Scientist: The target is galactose oxidase from Rotaria, possibly just one domain: MTRTRAAHTAILLSSGKVLVTGGETYPNVWASCEIYDPSTGKWNNVTSMTEERSSHTTTLLKSGKVLATGGYGNTRSWDSSEIYDPSTGKWNPSARLSKARVYHTATLLNSGKVLVIGGE

The starting design is a 94-residue minibinder: SGPNASVEVVVIDDGKIVRRLIFTKKSKPSESNQLVEIIQQMIKDGDSLTLVRNIIIIMGTNLRKVGLYKLAKEHLRKATAVLDAAIEEEKRNQ

Co-folded model of the target and the binder:
Amino acid sequence: MTRTRAAHTAILLSSGKVLVTGGETYPNVWASCEIYDPSTGKWNNVTSMTEERSSHTTTLLKSGKVLATGGYGNTRSWDSSEIYDPSTGKWNPSARLSKARVYHTATLLNSGKVLVIGGE
Amino acid sequence: SGPNASVEVVVIDDGKIVRRLIFTKKSKPSESNQLVEIIQQMIKDGDSLTLVRNIIIIMGTNLRKVGLYKLAKEHLRKATAVLDAAIEEEKRNQ
Repeated sequence: MTRTRAAHTAILLSSGKVLVTGGETYPNVWASCEIYDPSTGKWNNVTSMTEERSSHTTTLLKSGKVLATGGYGNTRSWDSSEIYDPSTGKWNPSARLSKARVYHTATLLNSGKVLVIGGE
Repeated sequence: SGPNASVEVVVIDDGKIVRRLIFTKKSKPSESNQLVEIIQQMIKDGDSLTLVRNIIIIMGTNLRKVGLYKLAKEHLRKATAVLDAAIEEEKRNQ
């Protein structure tokens, strides 16, 4: 990674590249994302999430898109989610939880749906 | 947990919530049936029984964390019975 991050997510994309999202470097929480390409050994910045997130979850969907959910930012915790589309390189808003949550679980089901449970 | 503590269980399909369950201190133990429905659907959809067991435990742990002990007990009893039946069915198909 070109940026030191803690409590970020790292997720293997269908392309074989690794997407790293958010995280924190005290006192900052990041919206920024990086992609690692194992074929070149290089990291590249990609479009940032709409919200800075740490302690969030990311889930690779069967479509190849990535769902990012919850977490906390610089001033508050999030009830929001957003979806990364690798084909456009963009994040778009998605479903909202009933309240802000951190440390929840998110699980891809065999049906292709995501089950989100709990959180603080 | 605070007086407004809750457990949320949502199912998201293509970025949209298609099921939302919220459990609070006012929730009755019989509302565990809604969680069991999710477990039954996971089994029907072919989720591994290891994953099903893990989800049953995660649901129960979250309910206990916010003090919903009777609801958690009913969930675990009913969901484990569903899991055990699925395990027996899998053995018969070997």

Where do they meet?

Colleague: The binder's first strand pairs with the target's backbone at Val114, Val116 and Gly118, beside a target loop carrying Ser98, Lys99 and Arg101. The binder's two helices cover target Thr107, Leu109, Leu115 and Ile117. All structures and binding changes here are computed, and none is confirmed by measurement.

Scientist: The first step is N62Y, in the binder's second helix, where Asn62 rests against target Ile117. Is the variant predicted to bind worse?

Colleague: No, they're comparable, so the starting design stays. Tyrosine adds contact with target Gly118 and a hydrogen bond to Tyr103's backbone, but binder Ile55 loses Ile117, perhaps offsetting that.

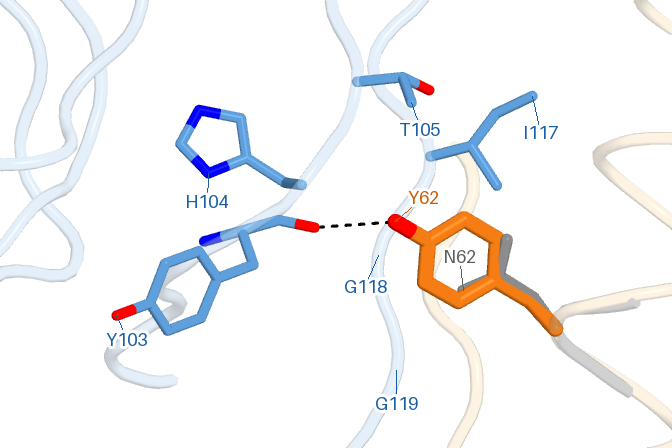
N62Y near target Tyr103, Ile117 and Gly118, with the old side chain gray, the new one orange and target residues blue. These views use one predicted model apiece and draw its polar contacts as dashes; the text counts only contacts that most of the models share.

Scientist: Next come S6W and D47S, both in binder loops. Ser6 hydrogen-bonds to target Arg101, while Asp47 touches target Leu109 and bonds to Asn110's backbone. What is the expected effect?

Colleague: Weaker predicted binding, so both are dropped. Tryptophan lies against target Ser98 and Lys99 without the Arg101 bond, and Ser47 only grazes Asn110. Either loss could be responsible.

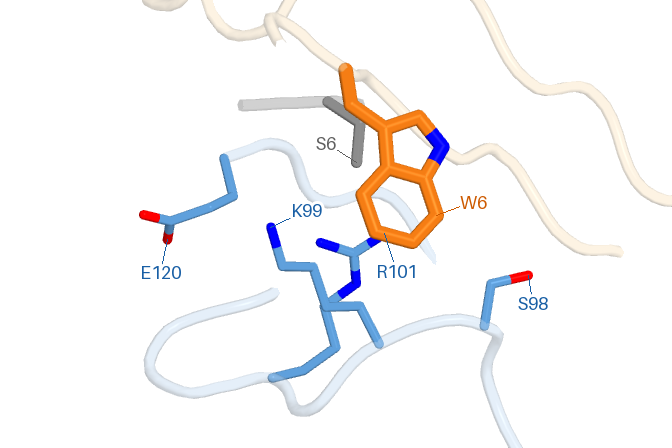
S6W near target Ser98, Lys99, Arg101 and Glu120.

Scientist: In the second helix, Leu51 sits against target Thr107. Should L51S keep, gain or lose binding?

Colleague: It is predicted to keep it, and leucine stays. Serine makes no lasting target contact, suggesting that this packing contributes little.

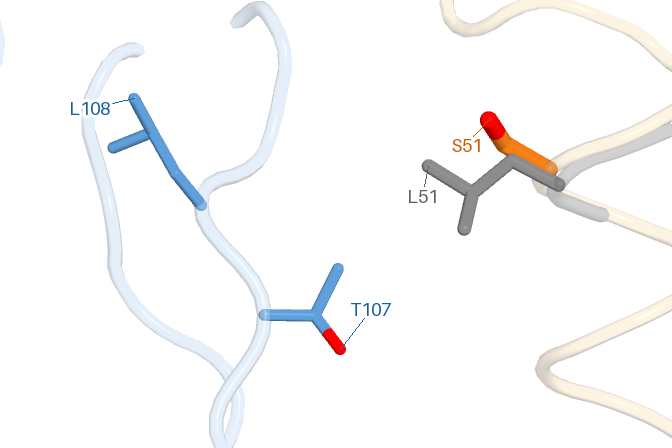
L51S near target Thr107 and Leu108.

Scientist: A turn along, Ile55 presses on target Thr107, Leu115 and Ile117. Say whether I55S raises binding.

Colleague: It does in the prediction, making this the best design so far. Serine only brushes Leu115 and Ile117, and binder Ile38 loses Leu115, so the contacts don't explain the gain.

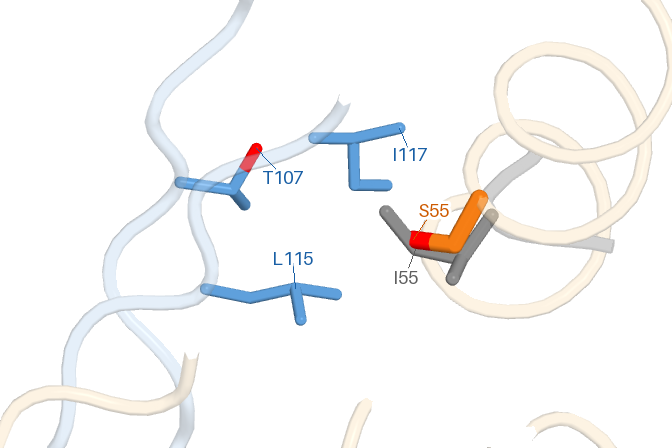
I55S near target Thr107, Leu115 and Ile117.

Scientist: Back to Asp47, against target Leu109 and Asn110. Is D47Q worse than the best design so far?

Colleague: No, predicted binding is similar, and aspartate stays. Glutamine preserves those contacts and adds a hydrogen bond to Asn110, so the negative charge seems dispensable.

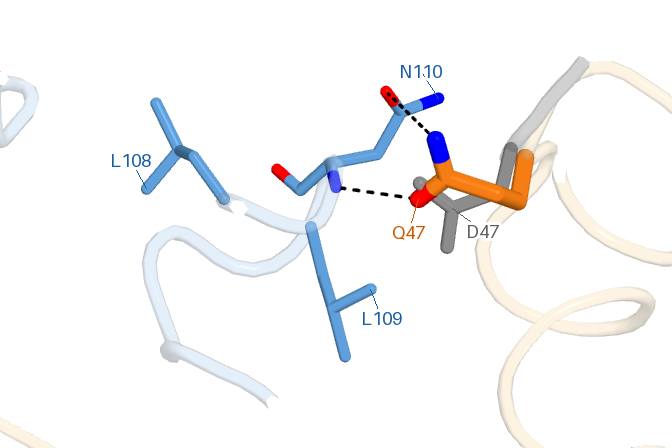
D47Q near target Leu108, Leu109 and Asn110.

Scientist: And what should D47E do at that same Leu109 and Asn110 contact?

Colleague: It is expected to diminish binding and is dropped. Glutamate gains bonds to target Ser111, but binder Val10, Asp45 and Ile58 each lose a contact. Since glutamine is tolerated, length alone is unlikely to be the cause; extending the charge may unsettle the fit.

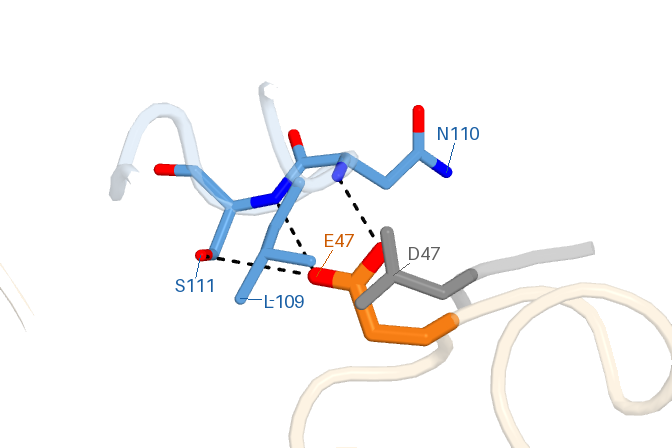
D47E near target Leu109, Asn110 and Ser111.

Scientist: In the first strand, Val10 pairs backbones with target Val116 and packs against it. Does V10E keep, gain or lose binding?

Colleague: It is predicted to gain, and joins Ser55 in the best design so far. Glutamate preserves the pairing, hydrogen-bonds to target Ser98's side chain and backbone, and forms a salt bridge with Arg101. Binder Ser6 and Glu8 shift toward target Lys99. An acid plausibly suits this positively charged loop.

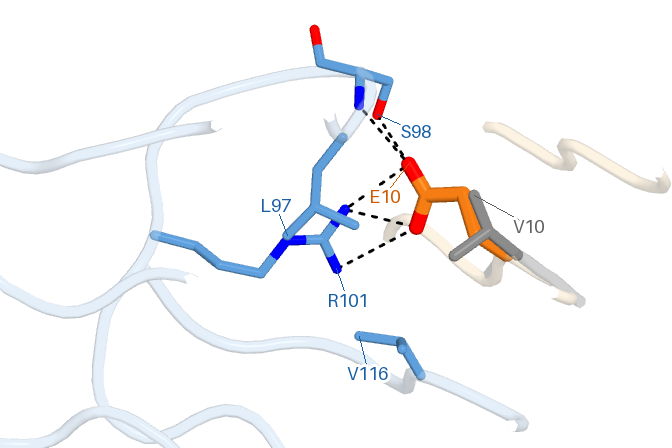
V10E near target Leu97, Ser98, Arg101 and Val116.

Scientist: Now E10V with V11T. Glu10 holds target Ser98 and Arg101, and Val11 leans on target Lys113. Say whether the pair raises binding.

Colleague: It doesn't; predicted binding is flat, so neither is kept. Valine trades the polar bonds for Val116 packing, while Thr11 skims target Val114 and Leu115. Binder Ser6 regains Arg101, which may compensate, but the contacts don't settle why undoing V10E costs nothing here.

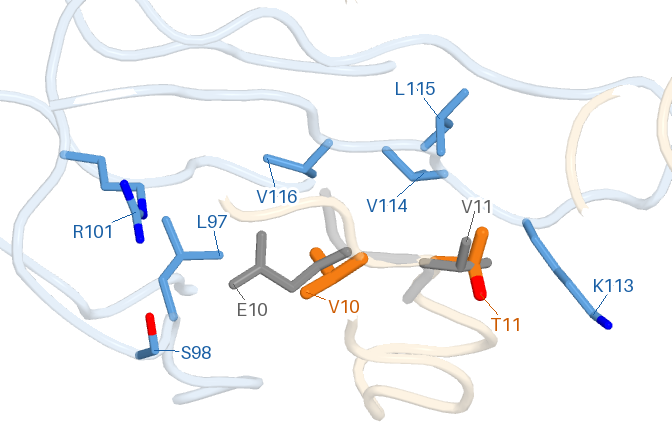
E10V and V11T near target Ser98, Arg101 and Lys113 through Val116.

Scientist: Arg64, in the second helix, has no stable contact with the target. Is R64I worse?

Colleague: No, the predictions are comparable, and arginine stays. Isoleucine also makes no lasting contact, which probably explains the indifference.

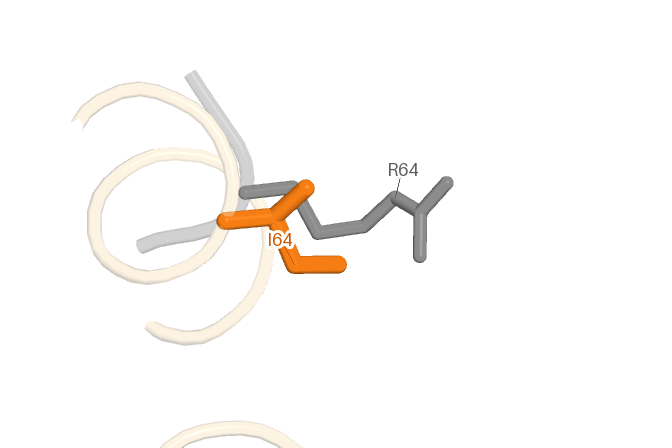
R64I, with no target residue close enough to draw.

Scientist: What is expected of E10M with M42Q? Glu10 bonds to target Ser98 and Arg101, and Met42, in the first helix, touches target Leu109.

Colleague: Sharply diminished binding in the prediction, so both are dropped. Gln42 still touches Leu109, while Met10 lies on target Leu97 and Val116 without the acid's bonds. That loss is a plausible cause, though burying a polar glutamine could also hurt.

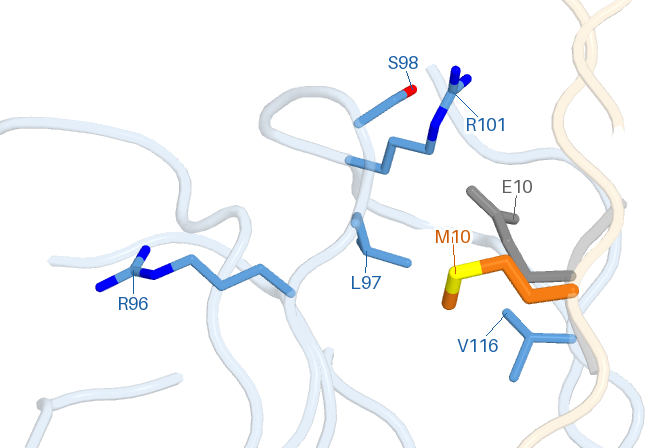
E10M near target Leu97, Ser98, Arg101 and Val116.

Scientist: Take S6A with E10A. Ser6 now hydrogen-bonds to target Lys99, and Glu10 to Ser98 and Arg101. Keep, gain or lose?

Colleague: A large loss is predicted, and neither is kept. Ala6 hardly reaches Arg101, and Ala10 retains only its backbone pairing. Both give up polar bonds to the target loop, so their shares can't be separated.

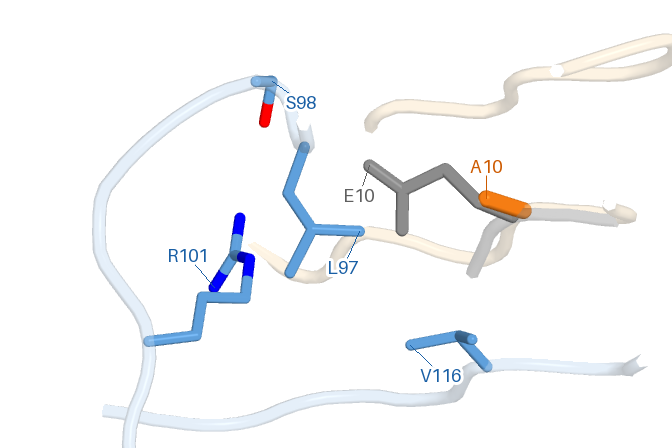
E10A near target Leu97, Ser98, Arg101 and Val116.

Scientist: Ile22, in the second strand, grazes target Ser98, and Asn62 now only brushes target Ile117 through Gly119. Say whether I22L with N62R raises binding.

Colleague: It doesn't; predicted binding falls steeply, and both are dropped. Leu22 loses touch with the target, and Arg62 makes only glancing contacts, including target Tyr103 and Thr105. These small changes don't explain the drop.

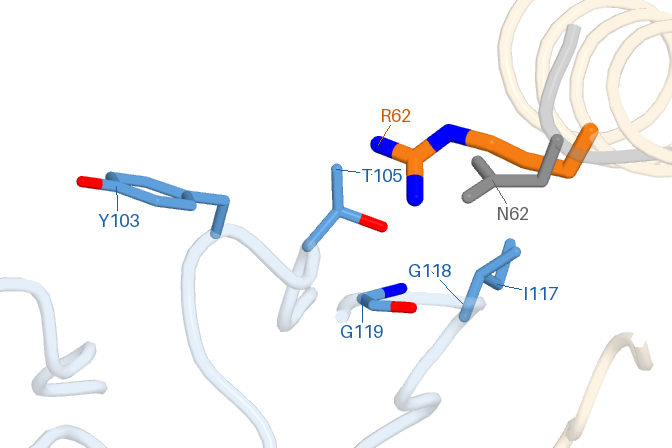
N62R near target Tyr103, Thr105 and Ile117 through Gly119.

Scientist: Lys16, also in the second strand, scarcely meets target Ala95. Is K16Q worse?

Colleague: No, it is predicted to be comparable, and lysine stays. Glutamine is just as peripheral, so charge probably matters little here.

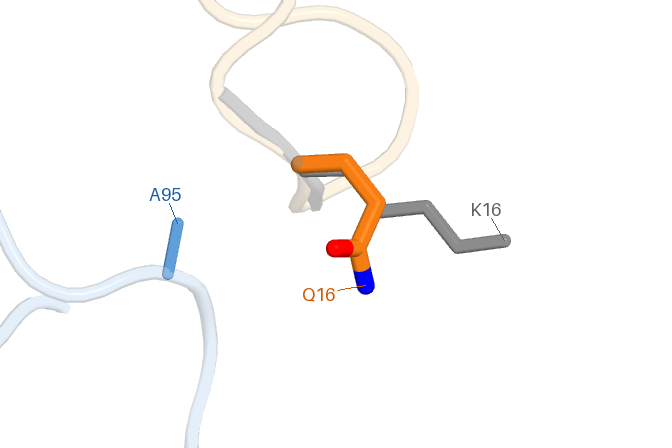
K16Q near target Ala95.

Scientist: In the first strand, Glu8 forms a salt bridge with target Lys99 and backbone bonds to Arg101 and Gly118. What should E8K do?

Colleague: It is expected to diminish binding greatly and is dropped. Lysine keeps the Gly118 pairing but loses the salt bridge, lying against Lys99 and Arg101. Like charges probably repel.

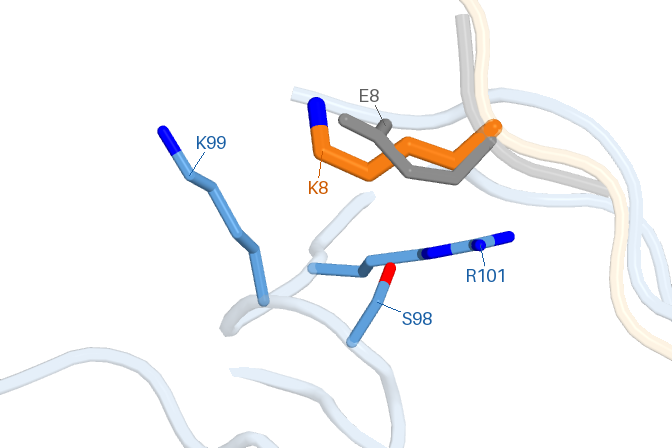
E8K near target Ser98, Lys99 and Arg101.

Scientist: Further along, Ile12 packs against target Ala95 and pairs backbones with Val114. Does I12A keep, gain or lose binding?

Colleague: It is predicted to lose a great deal, so isoleucine stays. The pairing survives, but both Ala12 and binder Ile17 are now off Ala95. The smaller side chain likely leaves a hydrophobic gap.

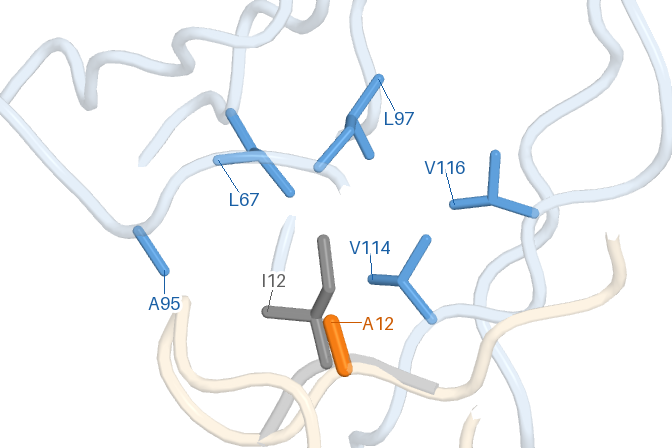
I12A near target Leu67, Ala95, Leu97, Val114 and Val116.

Scientist: Return to Glu10 and its bonds to target Ser98 and Arg101. Say whether E10D raises binding.

Colleague: It doesn't; computed binding is level, and glutamate stays. Aspartate makes the same bonds, so either acid appears to reach.

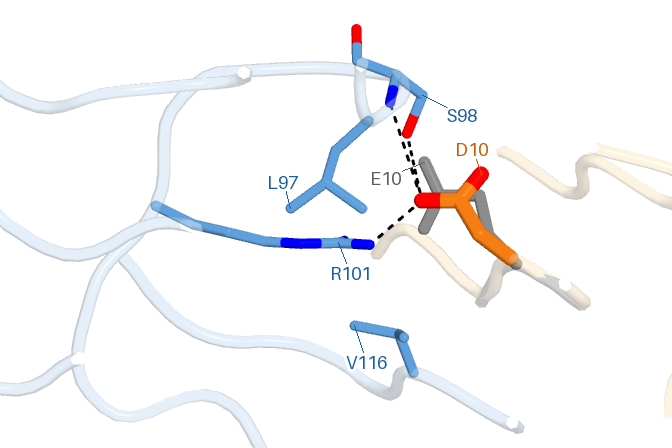
E10D near target Leu97, Ser98, Arg101 and Val116.

Scientist: Is E10R, replacing that same partner of Ser98 and Arg101, worse?

Colleague: Yes, far worse in the prediction, and it is dropped. Arginine keeps the backbone pairing and touches target Leu97, but loses the acid's bonds. Its positive charge probably sits badly near Arg101.

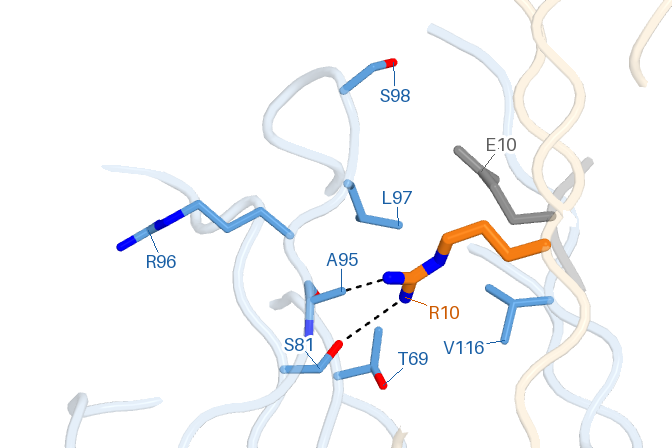
E10R near target Arg96, Leu97, Ser98 and Val116.

Scientist: In the second helix, Ile58 contacts target Thr105 and Ile117. What is the expected effect of I58T?

Colleague: No real effect is predicted, and isoleucine stays. Threonine, likewise branched, loses Thr105 but retains Ile117, which seems sufficient.

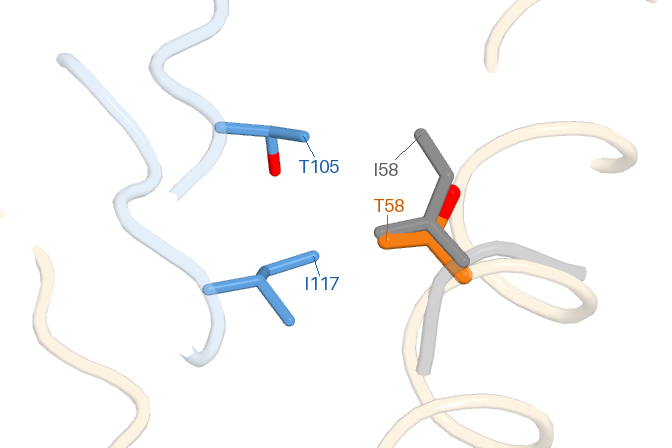
I58T near target Thr105 and Ile117.

Scientist: Consider E8D with I17V. Glu8 bridges to target Lys99, and Ile17, in the second strand, rests on target Ala95. Keep, gain or lose?

Colleague: A gain is predicted, and both are carried forward. Aspartate retains the salt bridge and backbone bonds and adds a hydrogen bond to target Ser98, while Val17 only skims Ala95 and Arg96. Binder Glu10 also settles against target Leu97 and Ser98. The shorter acid may fit the loop more snugly, but neither mutation is seen alone.

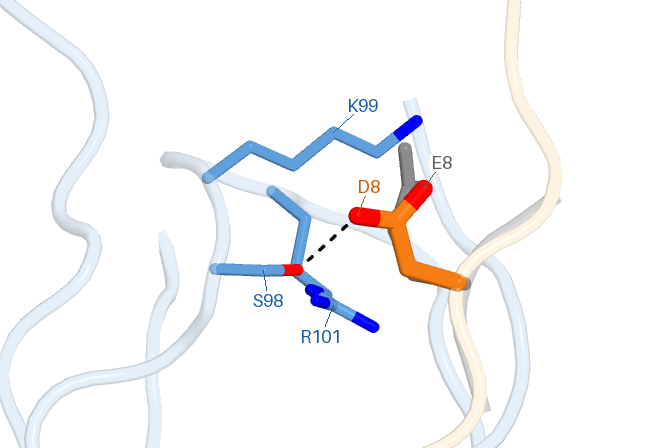
E8D near target Ser98, Lys99 and Arg101.

Scientist: Which design is best overall?

Colleague: That one, with E8D, V10E, I17V and I55S. It is predicted to bind far better than the start, with a confidently modelled interface. Its sequence is: SGPNASVDVEVIDDGKVVRRLIFTKKSKPSESNQLVEIIQQMIKDGDSLTLVRNSIIIMGTNLRKVGLYKLAKEHLRKATAVLDAAIEEEKRNQ

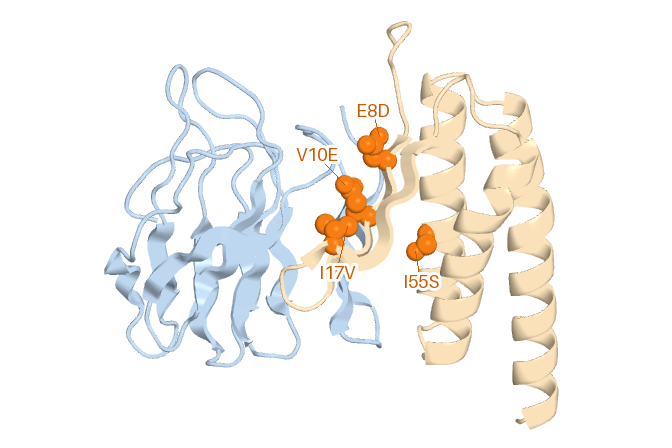
The final complex, with the target pale blue, the binder pale orange and side chains that differ from the start as orange spheres.

Scientist: So what does this target want from a binder?

Colleague: The predictions favor a strand paired with target Val114, Val116 and Gly118, presenting acids to the Ser98, Lys99 and Arg101 loop. That means aspartate or glutamate at binder positions 8 and 10, although valine at 10 holds level when accompanied by Thr11. They also favor a bulky hydrophobic residue at 12, against target Ala95.

On the helical side, they prefer serine to isoleucine at 55, for unclear reasons, and tolerate smaller polar residues at 51 and 58. Position 47 takes aspartate or glutamine better than glutamate. Above all, they argue against a positive charge at 8 or 10 and against trimming Ile12 to alanine.